User: A tryptophan stands out in the mostly helical binding site on this target, the toxin RelE from Alphaproteobacteria. The binder is a nanobody.

Target sequence: MQIVSKKTLVAFWTRHPQAKGPLTAWYLAVDKVEWKTSADIKNQFGANVDFVSDNRAIFDIAGNKYRVIVHVSYTYKRVLIKFVGTHAEYAR

Starting binder: QLQLVESGGGLVQAGGSLRLSCTASGSYDVIGWFRQGPGKEREFVAVIYADGGSTYYVDSVKGRFTISRDNAKNTLYLQMNSLKSEDTAVYYCAALDYSPTFSVYWGKGTRVTVSS

A model of the two together, with the target as the first chain:
Amino acid sequence: MQIVSKKTLVAFWTRHPQAKGPLTAWYLAVDKVEWKTSADIKNQFGANVDFVSDNRAIFDIAGNKYRVIVHVSYTYKRVLIKFVGTHAEYAR
Amino acid sequence: QLQLVESGGGLVQAGGSLRLSCTASGSYDVIGWFRQGPGKEREFVAVIYADGGSTYYVDSVKGRFTISRDNAKNTLYLQMNSLKSEDTAVYYCAALDYSPTFSVYWGKGTRVTVSS
């Protein structure tokens, strides 16, 4: 998938250095694949992904420490990063 | 344009050791290893960063695998000790370069088979 707004990841892990590893692993895993439907995402990430309205997916990273929210375009094979934060930041 | 070439894969008995190598043709911000076992999705193994050599490992390999690099040779290593049958996979080298654009590069992989 083509990942857009990648600077959001760098900005977040600059503030949270322990997040660099898990988010880099997530980024590379998403970059390598093409999702045709949400089922492909669910097959890849299992319980670590939930789906919400407007073609958005919520990823749990590093055992629920971090959240990544994206918009997915299956037609354009594109992932837009909407939010990167701690679990506590997301819950607000 | 960054090229990654893996080597060092092979057949090894459980409890044994193997060292993988990945030679890069250029610079990067982070480089590491992924693996894909039979019938499984590609999974993260380990990364090392250019910014100070910080490392990150998946829990299943901590204490057994060590990622390192030789900057003079532009070569990444994965020292794999206490190998288990579950470590059987094709191992891929991957690199990320943040500047000027986010670019991702993948090697072709090297096969590791751990026999019982």

How do the two meet?

Model: That tryptophan, the target's W13, lies against the binder's Y98. The binder's F102 rests on the target's K6, V10 and Y27, while its Y49 and Y56 cover the target's K20, G21 and P22. Numbering runs sequentially along each chain, without an antibody scheme. Every structure and binding outcome here comes from computational prediction rather than measurement.

User: What do Y56I and F102V do together?

Model: The pair is predicted to be strongly deleterious. In the start, Y56 lies on the target's G21 and P22, and F102 supplements its packing with a backbone hydrogen bond to the target's K6. With both rings replaced by smaller, branched side chains, the variant cannot be placed reliably. This result alone does not divide the blame.

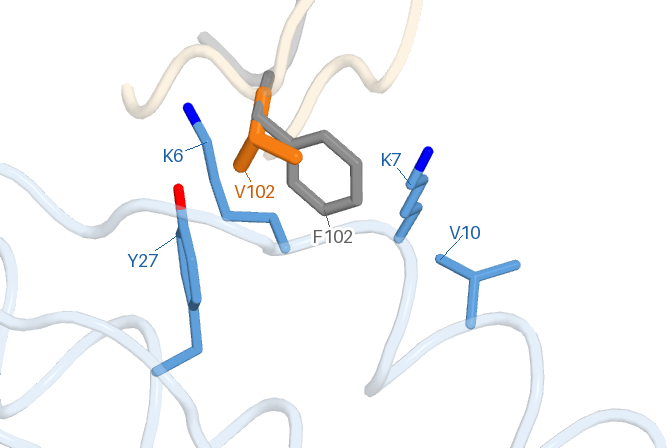
F102V laid onto the earlier design's pose, with the old side chain gray, the new one orange and the target's K6, K7, V10 and Y27 blue. The close-ups each come from a single predicted structure, whose polar contacts are dashed; the description keeps to bonds found in a majority of the models.

User: What about F102H alone?

Model: It is predicted to be deleterious relative to the start. Histidine keeps a ring but is smaller and more polar, which may suit the target's V10 and Y27 less well. The pose is too uncertain to show its contacts.

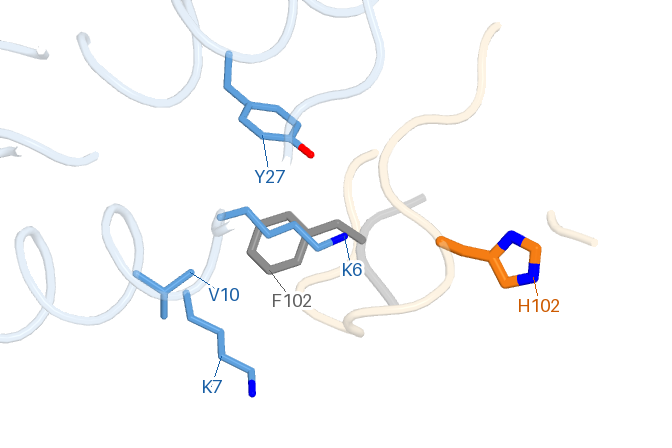
F102H beside the target's K6, V10 and Y27.

User: And Y56I alone?

Model: This mutation is also predicted to be deleterious. No dependable pose emerges, but isoleucine lacks the flat face that tyrosine lays over the target's G21 and P22. The double variant fares worse still, suggesting that F102V adds a cost there.

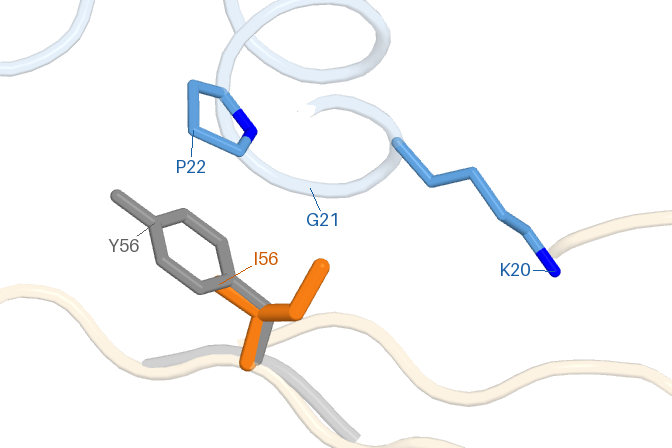
Y56I laid onto the earlier design's pose, near the target's K20, G21 and P22.

User: How does Y98W fare?

Model: The prediction is that it is deleterious, so the start remains the running best. Y98 packs against the target's W13, and a bulkier ring may be hard to accommodate there, though the variant has no trustworthy pose to confirm this.

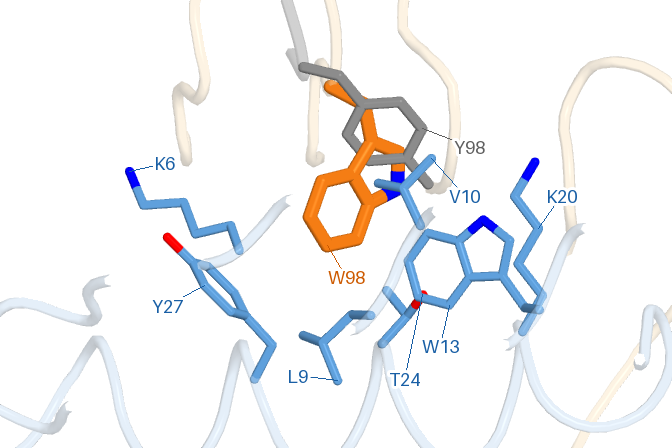
Y98W among the target's W13, K20, T24 and Y27.

User: What happens with Y49F plus Y98L?

Model: Together they are predicted to be beneficial, and this variant becomes the running best. Y49 hydrogen bonds to the target's T24 and the backbone of K20 and G21; F49 gives up those bonds but still packs against K20 and G21. L98 keeps the contact with the target's W13. Elsewhere, the binder's Y56 reaches the target's A25, and its V104 leaves the target's Y27. Neither mutation can take the credit from this comparison alone.

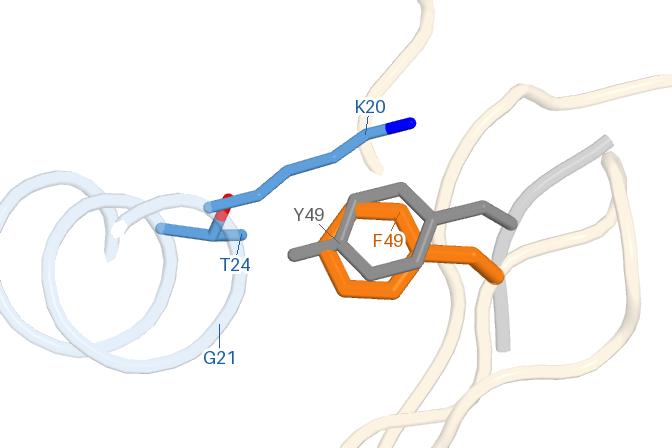
Y49F with the target's K20, G21 and T24.

User: What does F102W do on that background?

Model: F102W is predicted to be beneficial and is carried forward. Tryptophan keeps phenylalanine's contacts with the target's K6, V10 and Y27 and extends to L9 and W13, while the binder's L98 largely loses its hold on W13. The larger ring probably covers this hydrophobic patch more completely.

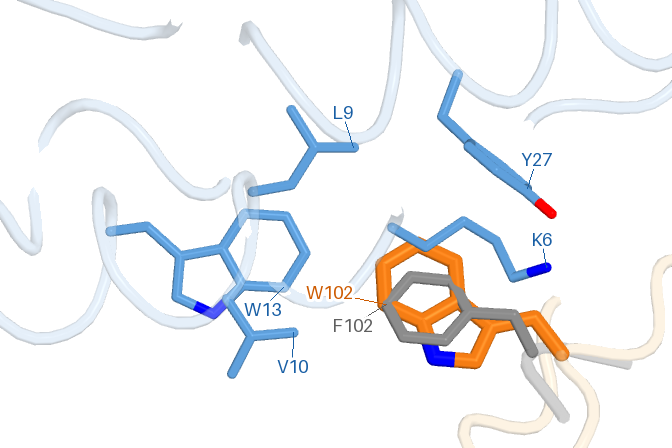
F102W amid the target's K6, L9, V10, W13 and Y27.

User: And restoring tyrosine with F49Y?

Model: The reversal is predicted to be deleterious. The hydrogen bonds to the target's T24 and the K20 and G21 backbone return, with the same packing partners. This isolates a preference for phenylalanine that the contacts do not explain. Perhaps the bonds fail to repay the cost of stripping water from the hydroxyl.

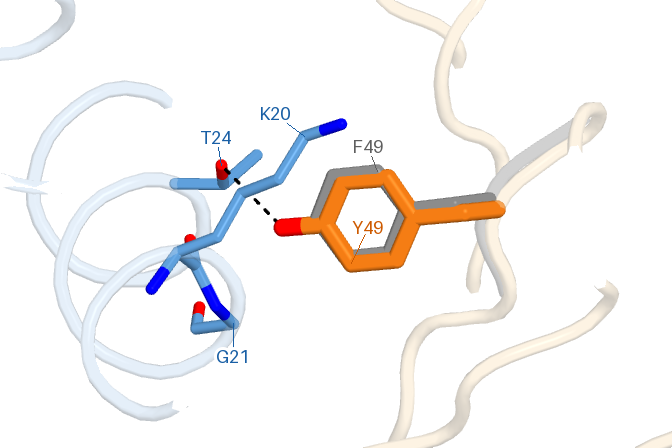
F49Y next to the target's K20, G21 and T24.

User: How about W102V?

Model: A strongly deleterious effect is predicted. Valine still touches the target's K6 and Y27 but loses L9, V10 and W13. Being hydrophobic is apparently not enough without the size to span the patch.

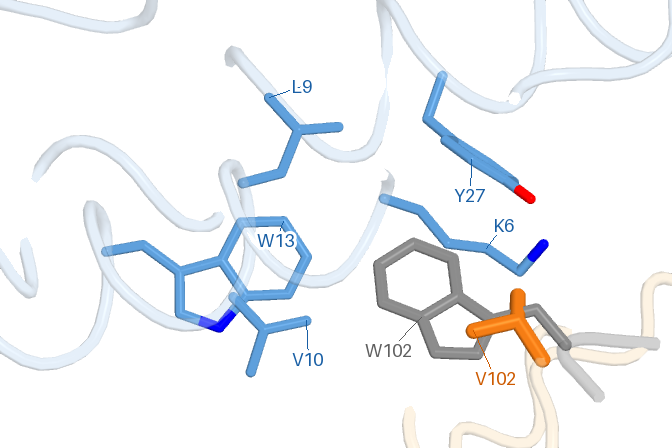
W102V with the target's K6, L9, V10, W13 and Y27.

User: And W102H?

Model: Histidine is predicted to be deleterious here. Of tryptophan's partners, it keeps only the target's K6. The binder's D97 gains a backbone hydrogen bond to K6, and its L98 meets K6 and W13, although its Y56 leaves the target's A25. Those gains may explain why histidine costs less than valine.

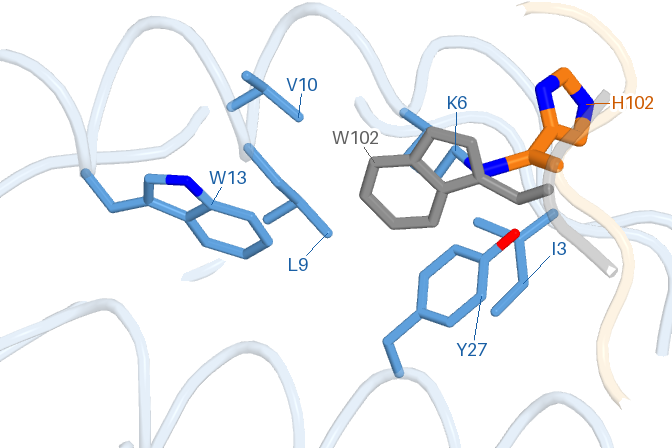
W102H near the target's I3, K6, L9, V10, W13 and Y27.

User: What does Y56K do?

Model: It is predicted to be highly deleterious. Y56 covers the target's G21, P22 and A25 in the running best, whereas this variant has no reliable placement. A flexible, charged lysine is plausibly a poor partner for those small, uncharged residues.

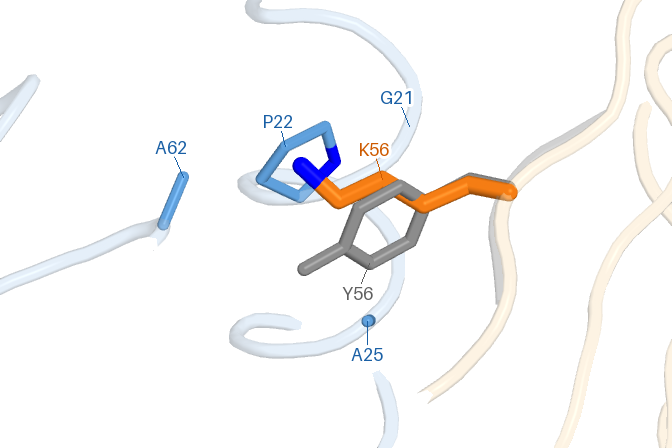
Y56K laid onto the earlier design's pose, by the target's G21, P22, A25 and A62.

User: What about L96I together with W102Q?

Model: The combination is predicted to be strongly deleterious. I96 keeps leucine's contact with the target's Y27 and adds L28, but Q102 retains only the target's K6 from tryptophan's broad footprint. That loss is a likely contributor, though the pair does not separate the two effects.

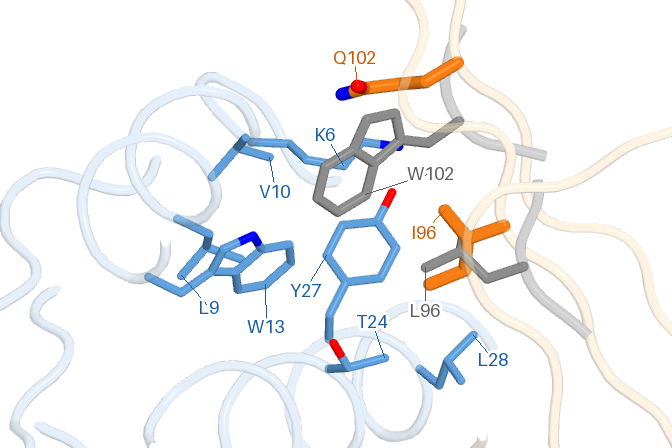
W102Q and L96I with the target's K6, V10, W13, Y27 and L28.

User: And W102Q by itself?

Model: On its own, it is predicted to be deleterious. Glutamine touches and hydrogen bonds to the target's K6 but gives up L9, V10, W13 and Y27. The penalty is milder than the pair's, so L96I seems to hurt in that setting despite its added contact.

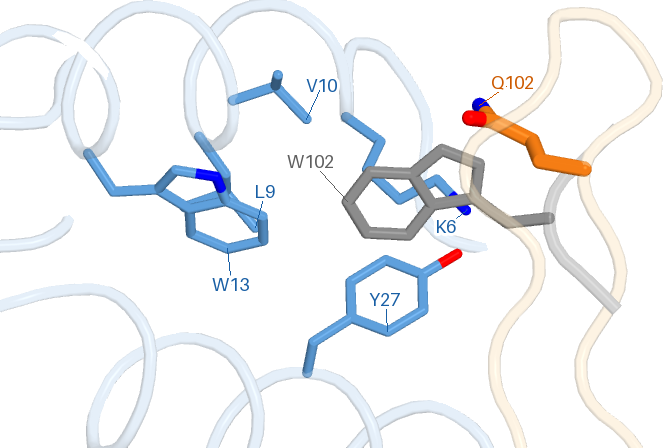
W102Q beside the target's K6, L9, V10, W13 and Y27.

User: How does Y56V compare with the running best?

Model: Y56V is predicted to be severely deleterious. Tyrosine's packing on the target's G21, P22 and A25 gives way to an uncertain pose. Since isoleucine, lysine and valine all fall short, the broad ring may be what matters.

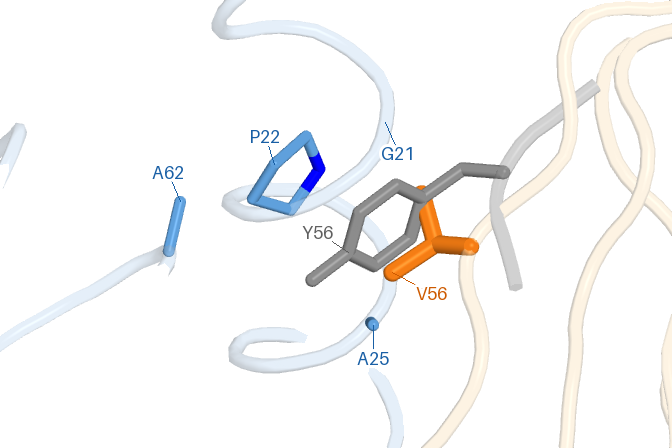
Y56V near the target's G21, P22, A25 and A62.

User: What is the effect of L98A?

Model: The predicted effect is deleterious. L98 only grazes the target's W13, and alanine makes no consistent target contact. The binder's W102 also loses the target's L9. Leucine's bulk might support the surrounding loop, but its direct contacts explain little.

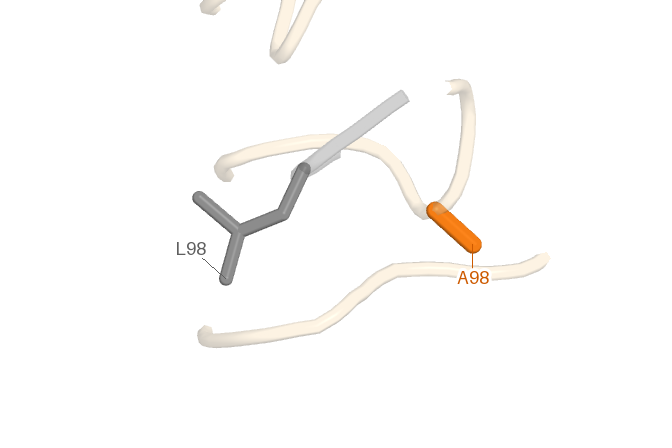
L98A with the old binder laid onto the new pose, and no target residue close enough to draw.

User: And L98I?

Model: That mutation is predicted to be neutral, so the running best keeps leucine. Isoleucine packs against the target's W13 where leucine merely brushes it, and the binder's W102 again loses the target's L9. Because that loss is tolerated here, it probably does not account for alanine's penalty; side-chain bulk fits better.

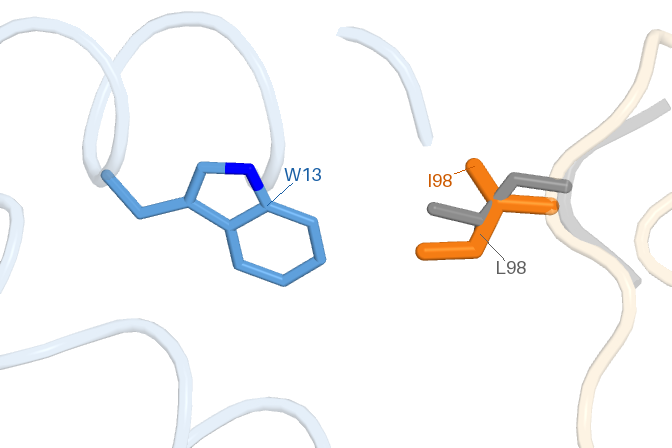
L98I alongside the target's W13.

User: What happens with V30Y?

Model: It is predicted to be strongly deleterious. V30 sits against the target's T24, and with tyrosine the complex cannot be modelled with confidence. Crowding by the much larger ring is one possible cause.

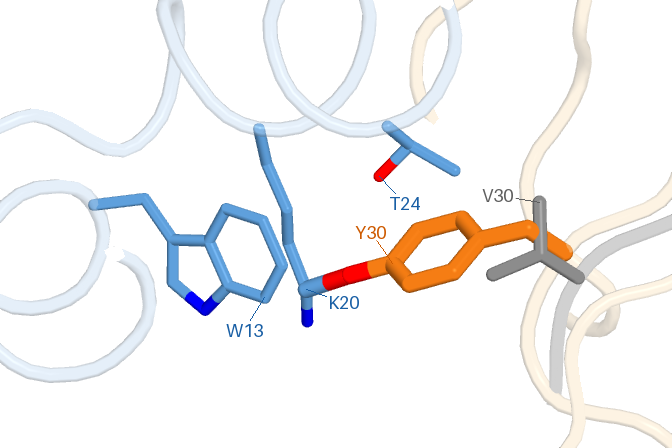
V30Y with the target's W13, K20 and T24.

User: What about V104T?

Model: V104T is predicted to be beneficial and joins the running best. Valine touches the target's L28 and D31. Threonine keeps both, adds the target's Y27 and hydrogen bonds to D31. It has nearly valine's shape, so it likely preserves the fit while offering the carboxylate a hydroxyl. Elsewhere, the binder's L96 and W106 gain the target's T24 and L28 respectively, while its Y56 loses the target's A25.

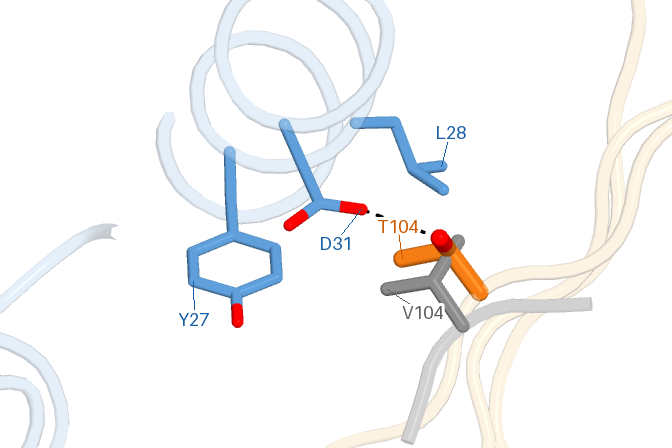
V104T beside the target's Y27, L28 and D31.

User: And T104N from there?

Model: Asparagine is predicted to be highly deleterious. It still hydrogen bonds to the target's D31, but threonine's packing against Y27, L28 and D31 disappears, and the binder's L96 leaves the target's T24. The bond seems insufficient without the compact, branched shape.

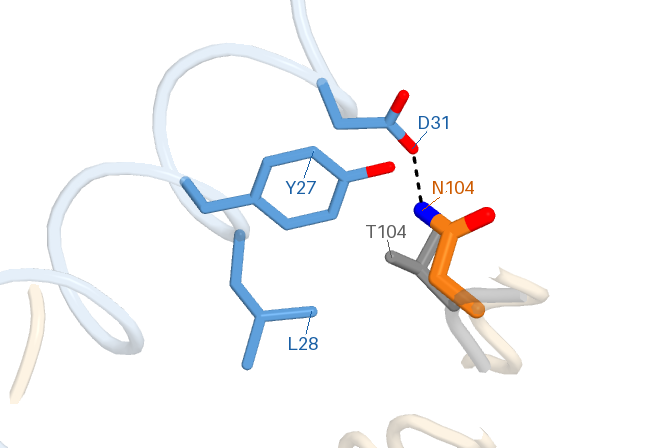
T104N with the target's Y27, L28 and D31.

User: How does W102Y fare?

Model: This variant is predicted to be strongly deleterious. Tyrosine touches the target's K6 and K7 and makes a backbone hydrogen bond to K6, but loses L9, V10, W13 and Y27. The binder's L96 also loses the target's T24. A smaller ring with a polar tip may settle poorly on that hydrophobic surface.

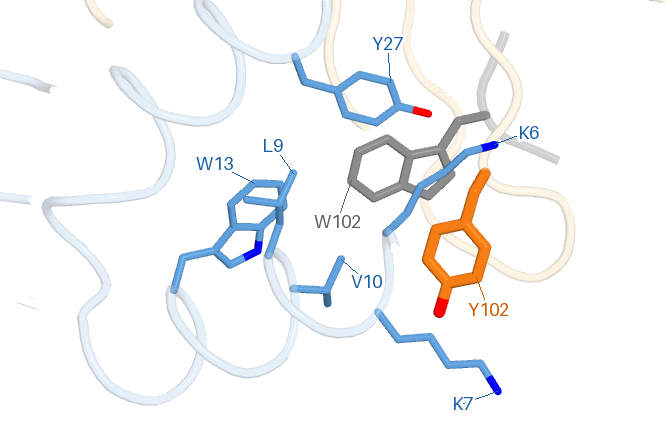
W102Y among the target's K6, K7, L9, V10, W13 and Y27.

User: Which design ranks highest overall?

Model: It is the variant carrying Y49F, Y98L, F102W and V104T: QLQLVESGGGLVQAGGSLRLSCTASGSYDVIGWFRQGPGKEREFVAVIFADGGSTYYVDSVKGRFTISRDNAKNTLYLQMNSLKSEDTAVYYCAALDLSPTWSTYWGKGTRVTVSS

Together these mutations are predicted to be strongly beneficial relative to the start, with moderate confidence in the modelled interface.

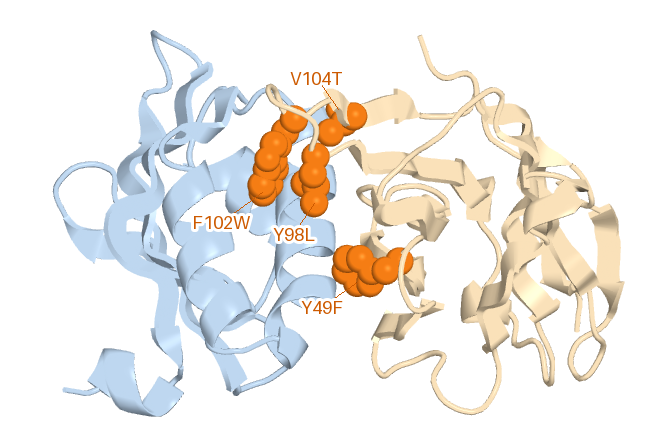
The whole final complex, with the target pale blue, the binder pale orange and side chains that differ from the start as orange spheres.

User: What does this target want from a binder?

Model: The predictions favor broad, well-fitted packing along its helices. They prefer tryptophan at binder position 102, spanning the target's K6, L9, V10, W13 and Y27; phenylalanine at 49, against the target's K20 and G21; and tyrosine at 56, over the target's G21 and P22. At 104 they favor threonine, which combines packing with a hydrogen bond to the target's D31. Leucine or isoleucine suits 98, with leucine kept at 96 and valine at 30. The binder's F34, F44 and W106 add aromatic contacts around the target's A25 and L28, though no variant tests them.

The predictions disfavor smaller or more polar residues at 102, loss of the ring at 56, alanine or tryptophan at 98, and tyrosine at 30. They also caution against choosing a side chain for its hydrogen bonds alone: the binder's Y49, Q102 and N104 all form them, yet each is expected to bind less well than the residue kept at its position.